Researcher: An arginine stands beside a leucine-rich helical surface on our target, a prophage maintenance system killer protein from Pseudomonadota. The binder is a nanobody, numbered sequentially along its chain.

Target: MIDDELVALIHQTVLADEAGLKGRADMARLDGALSRIANWRQYENLEDIYEIAALYAQAIAKAHAFPDGNKRTALLTMLTYLDLQGISIAADQGLDDLIVSLAAGETDFKQLAETLRRLDKE

Starting nanobody: QVKLEESGGGLVQAGGSLRLSCAASGRTFTNDLFGWFRQTPGKERELVAAISGGGEKTHYADSVKGRFTISRDNAKSTVYLQMNSLKPEDTAVYYCAALDVDEFKIYWGPGTQVTVSS

Backbone model:
Amino acid sequence: MIDDELVALIHQTVLADEAGLKGRADMARLDGALSRIANWRQYENLEDIYEIAALYAQAIAKAHAFPDGNKRTALLTMLTYLDLQGISIAADQGLDDLIVSLAAGETDFKQLAETLRRLDKE
Amino acid sequence: QVKLEESGGGLVQAGGSLRLSCAASGRTFTNDLFGWFRQTPGKERELVAAISGGGEKTHYADSVKGRFTISRDNAKSTVYLQMNSLKPEDTAVYYCAALDVDEFKIYWGPGTQVTVSS
Repeated sequence: MIDDELVALIHQTVLADEAGLKGRADMARLDGALSRIANWRQYENLEDIYEIAALYAQAIAKAHAFPDGNKRTALLTMLTYLDLQGISIAADQGLDDLIVSLAAGETDFKQLAETLRRLDKE
Repeated sequence: QVKLEESGGGLVQAGGSLRLSCAASGRTFTNDLFGWFRQTPGKERELVAAISGGGEKTHYADSVKGRFTISRDNAKSTVYLQMNSLKPEDTAVYYCAALDVDEFKIYWGPGTQVTVSS
């Protein structure tokens, strides 16, 4: 599992490399969003690694825990989770646009998971 | 070509200490997030410790807090993990990882075995 402190550290690294609004993370929002993933795994018996990865992206992109850099942090956290599972997917496969769509509510984590699964098999 | 290489693993008695090193080469890593991960057979890799590019912020898994210390020397492009008060449950292959936030890539070393005997 990737916890809120690691997500915050990823976010800090993202902002060190970009011009954006720096500020304090809302750790309560972040912890709440990540706890929902743990609940899905436990009570909904979620074991699909692509769906879990996409849930990290959805949770972070929609939590608004950071003043800036939420989408990049969501993308990096998702890819980190997949790498921990032995799956490497290149970010230049349009994943940044998918995170934007996810944050806007135009797609959901299941649609993102199907894309991740397809890209891994390619 | 980017390369991470761990060293310093080995066999140690419980209560002992080891220091792992991760040498990074192939580009400048001064802004990258580095982490140490570990894996036992049949389990997923788990985070042990992470350190920011500037070295100012660190994060530790609850199971190692107070016993392990991550640090970095950017002049040598090297990240360290000082492991004190080792327990048999710390036995694992330890992997160094670097997160490239610009390319959205994670680089891994081949890993080094740490074995803690009781």

How do they meet?

Modeller: The nanobody's CDR3 reaches that arginine, Arg72, and the target's Leu75 and Leu76. CDR1 and CDR2 face the target's first helix, while the framework touches its Asp83, Leu84 and Gln85. All structures and substitution effects here are inferred from computed models, with nothing measured.

Researcher: Is the Ala50 to Thr variant a stronger binder than the starting baseline?

Modeller: No, it is predicted to be weaker. Ala50 in CDR2 grazes the target's Leu6 and Leu9. A branched side chain may crowd them, but the variant has no reliable pose to confirm that.

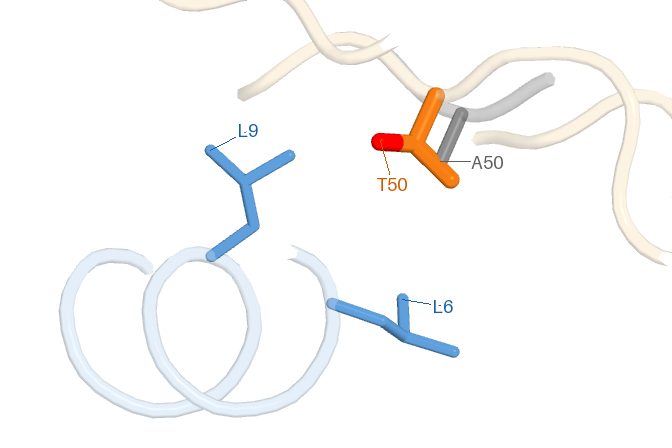
Ala50 to Thr near the target's Leu6 and Leu9, with the old side chain gray, the new one orange and target residues blue. Each close-up shows one of several predicted models, with close polar atoms joined by dashes; the description keeps to bonds found in a majority of the models.

Researcher: Is Val101 to Ala beneficial, detrimental or neutral?

Modeller: Strongly beneficial in the prediction, so it becomes the baseline. This CDR3 position keeps the target's Thr13 and Val14 but loses Asp17, Leu76 and a backbone hydrogen bond to Arg72. Elsewhere, the binder's Glu56 gains a hydrogen bond to the target's Gln12. The smaller side chain may let the loops settle more comfortably.

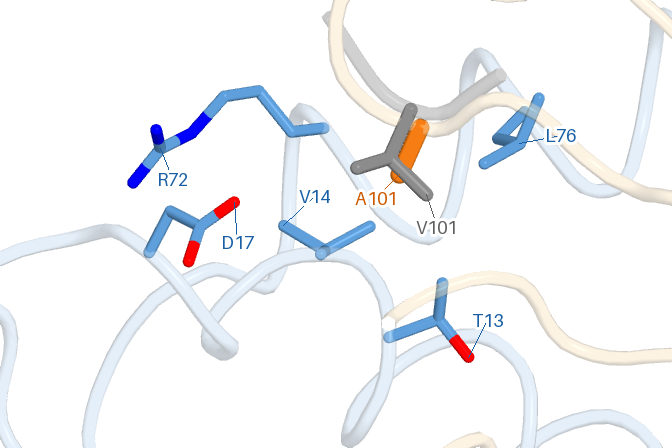
Val101 to Ala with the target's Thr13, Val14, Asp17, Arg72 and Leu76.

Researcher: True or false: combining Asn31 to Arg, Asp32 to Asn, Leu33 to Val and Ala101 to Ile loosens binding.

Modeller: True, as modelled. In CDR1, Arg31 trades a hydrogen bond to the target's Asp17 for possible repulsion from its Arg72. Positions 32 and 33 keep their partners, and Ile101 restores contact with the target's Leu76 and Arg72. No one substitution can be blamed.

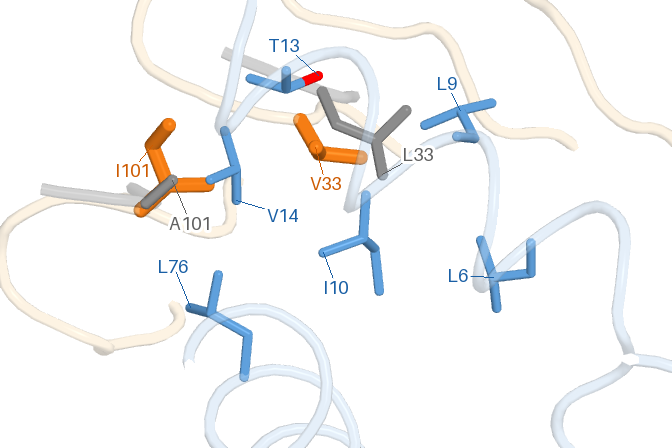
Ala101 to Ile and Leu33 to Val with the target's Leu9, Ile10, Thr13, Val14 and Leu76.

Researcher: Any binding penalty from Asn31 to Pro?

Modeller: Yes, a large predicted penalty. Proline still rests against the target's Ala16 but cannot donate the hydrogen bond to Asp17. That loss, or a stiffer CDR1 backbone, could account for it.

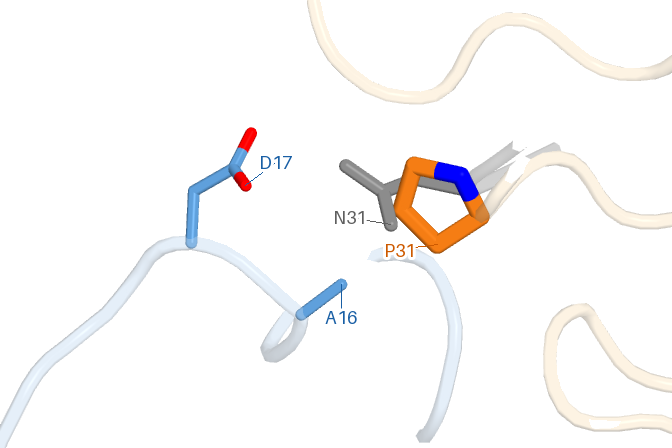
Asn31 to Pro beside the target's Ala16 and Asp17.

Researcher: What's the likely effect of Phe104 to Trp with Lys105 to Asp?

Modeller: A large loss in predicted binding. Phe104 in CDR3 nestles among the target's Arg72, Leu75, Leu76 and Ala91. Tryptophan leaves the last two and reaches Asp96, suggesting a poorer fit. Position 105 still only brushes the target, but its charge reversal may contribute.

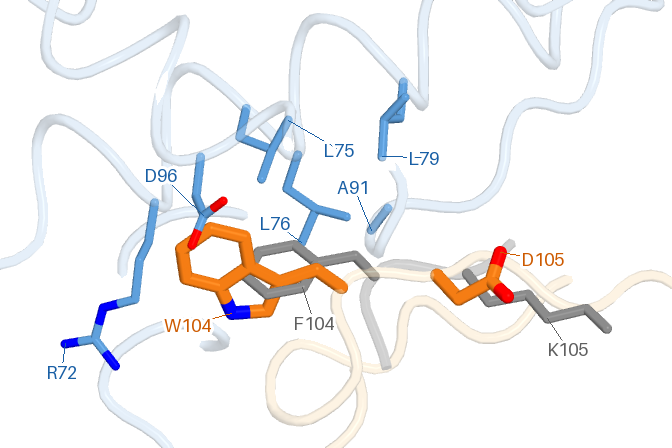
Phe104 to Trp and Lys105 to Asp with the target's Arg72, Leu75, Leu76, Ala91 and Asp96.

Researcher: Do Asn31 to Ser, Ala50 to Thr, Leu99 to Ile and Phe104 to Gln together make a stronger binder?

Modeller: No, a far weaker one by prediction. Ser31 lacks the bond to the target's Asp17, Ile99 in CDR3 loses its Ile10, and Gln104 loses its Arg72 and Leu76. Thr50 remains a glancing contact. A polar amide plausibly suits the leucines less than a ring does, though the causes are entangled.

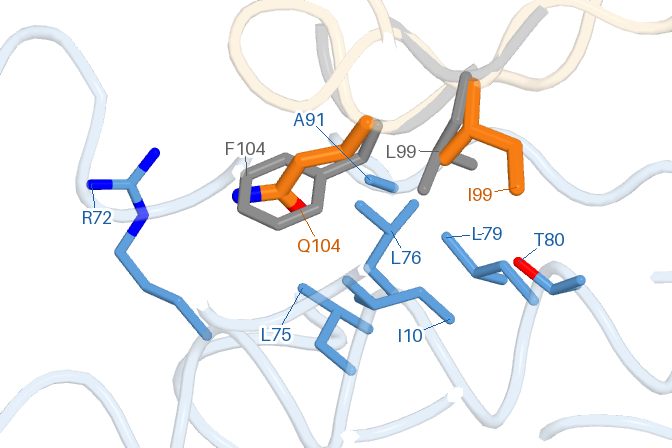
Phe104 to Gln and Leu99 to Ile with the target's Ile10, Arg72, Leu75, Leu76 and Ala91.

Researcher: Which label fits Asn31 to Asp, Leu33 to Phe, Ser52 to Met and Lys105 to Tyr together?

Modeller: Strongly detrimental, as computed. Asp31 puts a negative charge beside the target's Asp17, and Phe33 swaps the target's Ile10 for Leu6. Met52 adds packing against the target's Leu9 and Gln12, evidently too little to compensate, while Tyr105 makes no lasting contact.

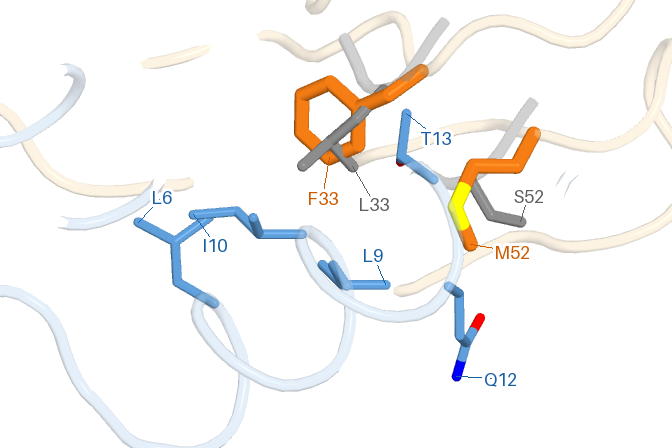
Leu33 to Phe and Ser52 to Met with the target's Leu6, Leu9, Ile10, Gln12 and Thr13.

Researcher: True or false: the variant with Lys57 to Thr and Glu103 to Tyr binds less tightly.

Modeller: False; it is predicted to bind more tightly and becomes the baseline. Thr57 in CDR2 keeps the target's Leu9 and adds a hydrogen bond to Gln12, a sensible use of a side chain with both methyl and hydroxyl groups. Tyr103, like the glutamate, only skims the target's Ala91. The credit belongs to the pair.

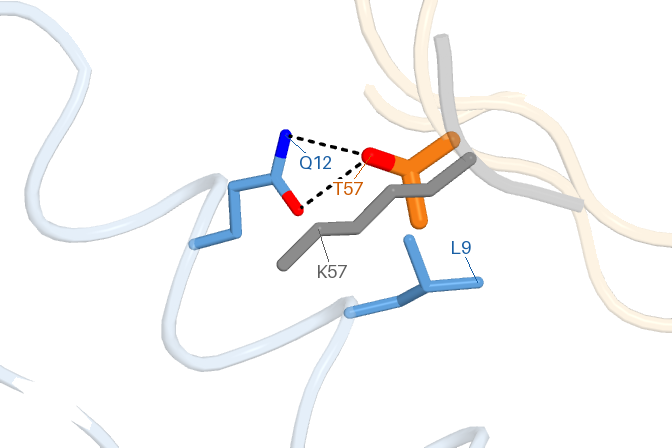
Lys57 to Thr with the target's Leu9 and Gln12.

Researcher: Is there a penalty for His59 to Asn?

Modeller: Yes, the prediction shows one. His59 in CDR2 hydrogen-bonds to the target's Asp3 and lies against Asp3, Glu5 and Leu6. Asparagine keeps only Glu5, so the ring's reach and flat face seem useful.

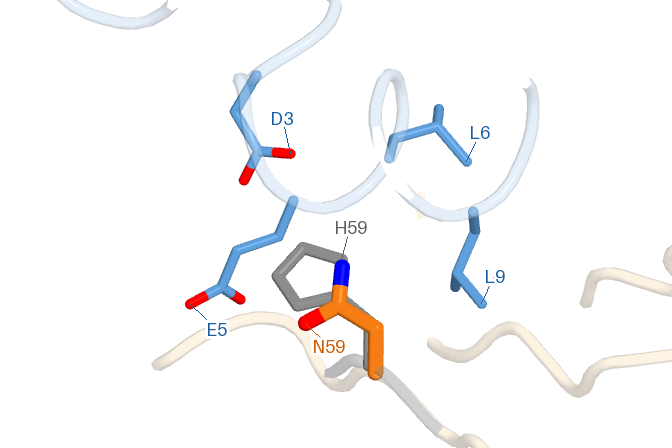
His59 to Asn with the target's Asp3, Glu5, Leu6 and Leu9.

Researcher: What should we expect from Leu33 to Ile, Glu56 to Leu, Asp100 to Thr and Lys105 to Arg?

Modeller: A large loss in modelled binding. Ile33 lets go of the target's Ile10, and Leu56 cannot hydrogen-bond to its Gln12. Positions 100 and 105 remain marginal contacts. Either lost interaction could matter.

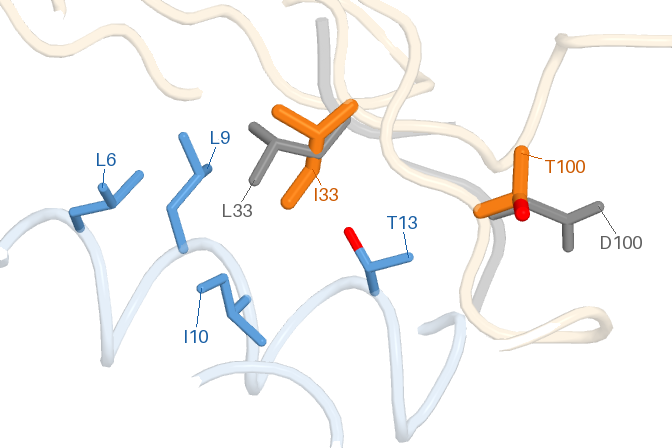
Leu33 to Ile and Asp100 to Thr, with the target's Leu6, Leu9, Ile10 and Thr13.

Researcher: Is Leu33 to Ile alone stronger than the baseline?

Modeller: No, it is predicted to be far weaker. Both residues contact the target's Leu9, Ile10 and Thr13, so the contacts don't explain it. Branching nearer the backbone may make a poorer fit.

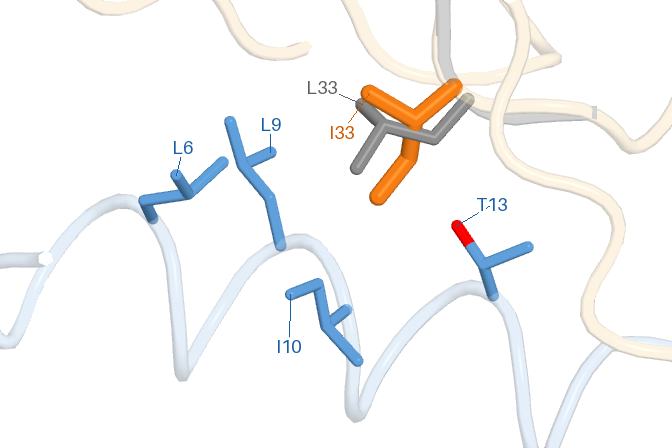
Leu33 to Ile with the target's Leu6, Leu9, Ile10 and Thr13.

Researcher: Choose a label for the combination of Asp32 to Glu, Leu33 to Ala, Ala50 to Gly and Ile106 to Met.

Modeller: Strongly detrimental to predicted binding. Ala33 retains only the target's Leu9. Met106 in CDR3 keeps the target's Thr80 but loses Leu79 and Asp83, while Glu32 and Gly50 each shed a faint contact. Thinner packing on both helices is a plausible cause.

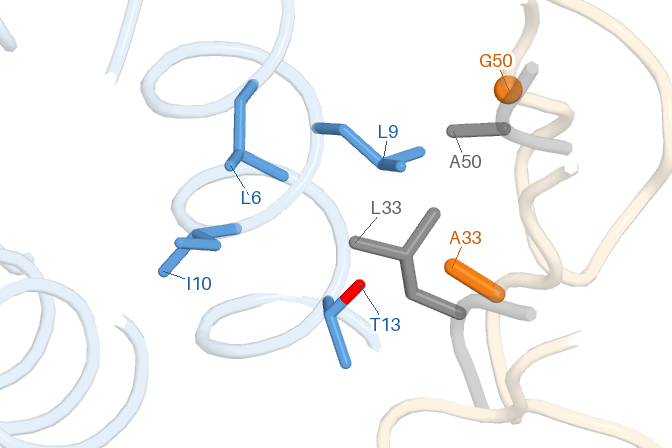
Leu33 to Ala and Ala50 to Gly with the target's Leu6, Leu9, Ile10 and Thr13.

Researcher: True or false: Phe34 to Met, Ser52 to Ala, Gly55 to Asp and Leu99 to Ile together loosen binding.

Modeller: False; predicted binding tightens, and all four enter the baseline. Asp55 in CDR2 takes over hydrogen bonding to the target's Gln12 from the binder's Glu56 and Thr57. Ile99 exchanges the target's Ile10 and Thr80 for Leu76. Ala52 stays peripheral, and Met34 has no stable target contact. These exchanges don't reveal which substitution helps.

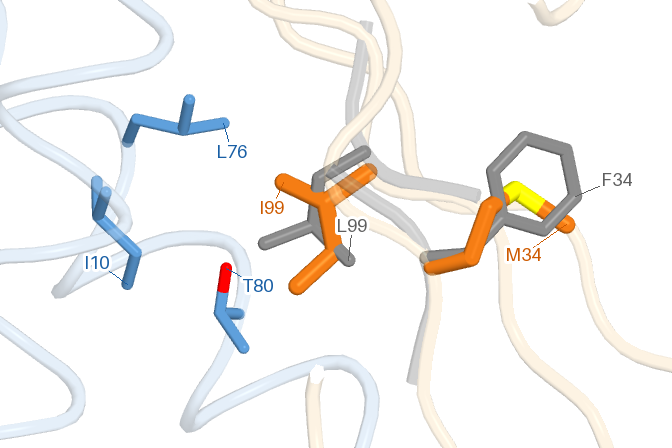
Leu99 to Ile and Phe34 to Met, with the target's Ile10, Leu76 and Thr80.

Researcher: Does Thr58 to Ser with Ile99 to Arg carry a penalty?

Modeller: Yes, a large one in the model. Arg99 keeps the target's Leu76, adds Leu79 and forms a salt bridge with Asp83, while position 58 still grazes its Leu9. However, the binder's Leu33 loses the target's Ile10, and His59 loses Asp3. A long, charged side chain among leucines may unsettle the wider interface.

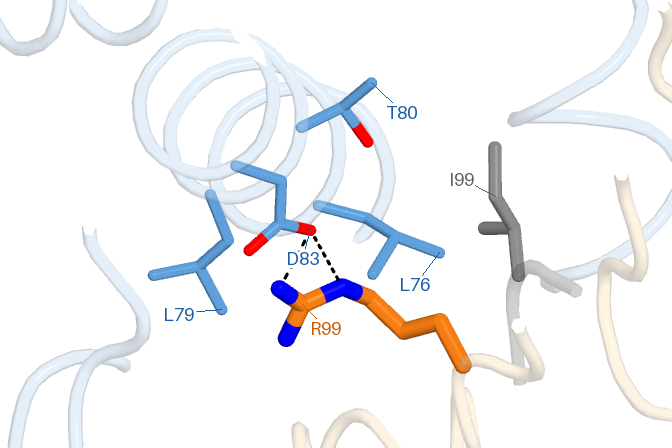
Ile99 to Arg with the target's Leu76, Leu79, Thr80 and Asp83.

Researcher: What's the likely effect of Leu33 to Phe alone?

Modeller: A large predicted loss. The ring contacts the target's Leu6 instead of Ile10, and the binder's His59 comes away from the target's Asp3 and Leu6. The extra bulk seems to displace a useful neighbour.

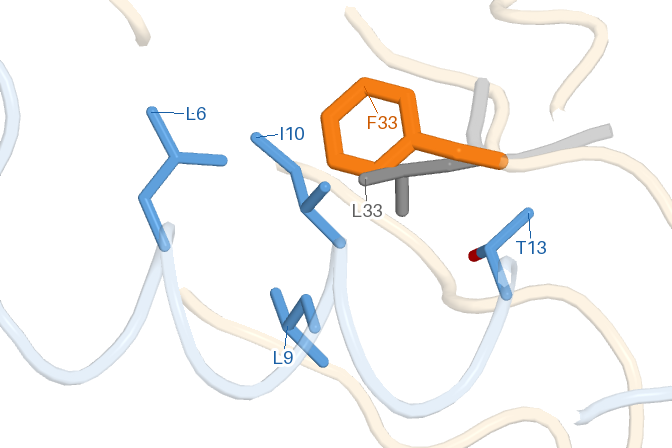
Leu33 to Phe with the target's Leu6, Leu9, Ile10 and Thr13.

Researcher: Is the variant with Ile99 to Pro and Asp102 to Asn stronger?

Modeller: No, far weaker by prediction. In the baseline, Ile99 touches the target's Leu76, and Asp102 sits near the like-charged Asp17. Removing that charge sounds helpful, but proline may distort CDR3. The variant's pose is too uncertain to tell.

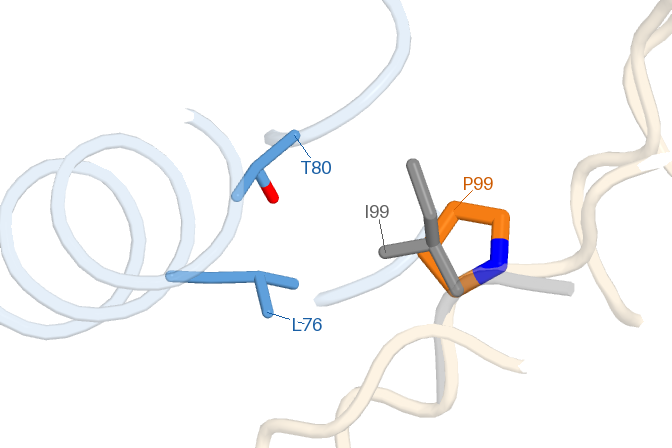
Ile99 to Pro with the target's Leu76 and Thr80.

Researcher: Is Tyr103 to Val beneficial, detrimental or neutral?

Modeller: Neutral, as predicted, so the baseline keeps tyrosine. Either residue merely brushes the target's Ala91, suggesting the ring contributes little.

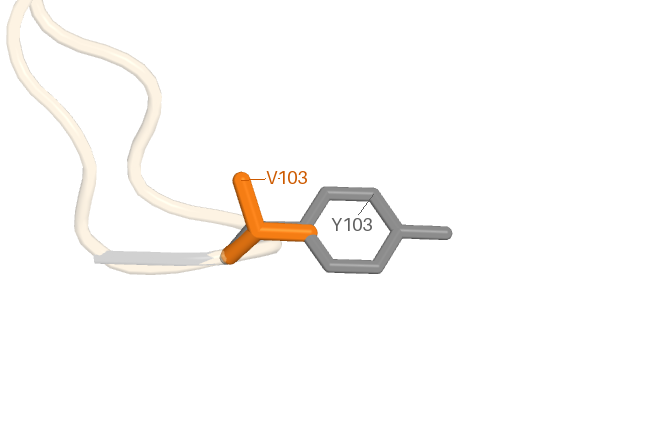
Tyr103 to Val, with no target residue close enough to be drawn.

Researcher: Which design comes out best?

Modeller: The one carrying Met34, Ala52, Asp55, Thr57, Ile99, Ala101 and Tyr103. It has a confidently modelled interface and is predicted to bind far better than the start.

Final nanobody: QVKLEESGGGLVQAGGSLRLSCAASGRTFTNDLMGWFRQTPGKERELVAAIAGGDETTHYADSVKGRFTISRDNAKSTVYLQMNSLKPEDTAVYYCAAIDADYFKIYWGPGTQVTVSS

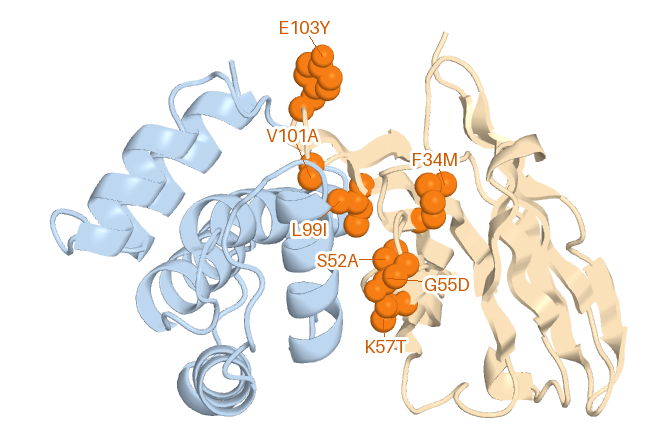
The final complex, with the target pale blue, the binder pale orange and side chains that differ from the start as orange spheres.

Researcher: What does this target want from a binder?

Modeller: The predictions favor closely fitted nonpolar side chains edged by hydrogen bonds. Keep Leu33 against the target's Leu9, Ile10 and Thr13, with a small Ala101 beside its Thr13 and Val14. Asn31 suits the target's Asp17, and His59 its Asp3. The better designs also offer its Gln12 a polar partner from CDR2.

On less direct evidence, the predictions favor aliphatic residues at binder positions 99 and 106 and Phe104 against the target's Leu75 and Leu76. The framework's Phe37, Glu44 and Trp108 engage the target's Asp83 to Gln85 stretch, though no variant tests them.

Avoid isoleucine or phenylalanine at binder position 33, proline at 31, threonine at 50 and asparagine at 59, and be wary of arginine or proline at 99. Extra contacts alone do not assure better predicted binding.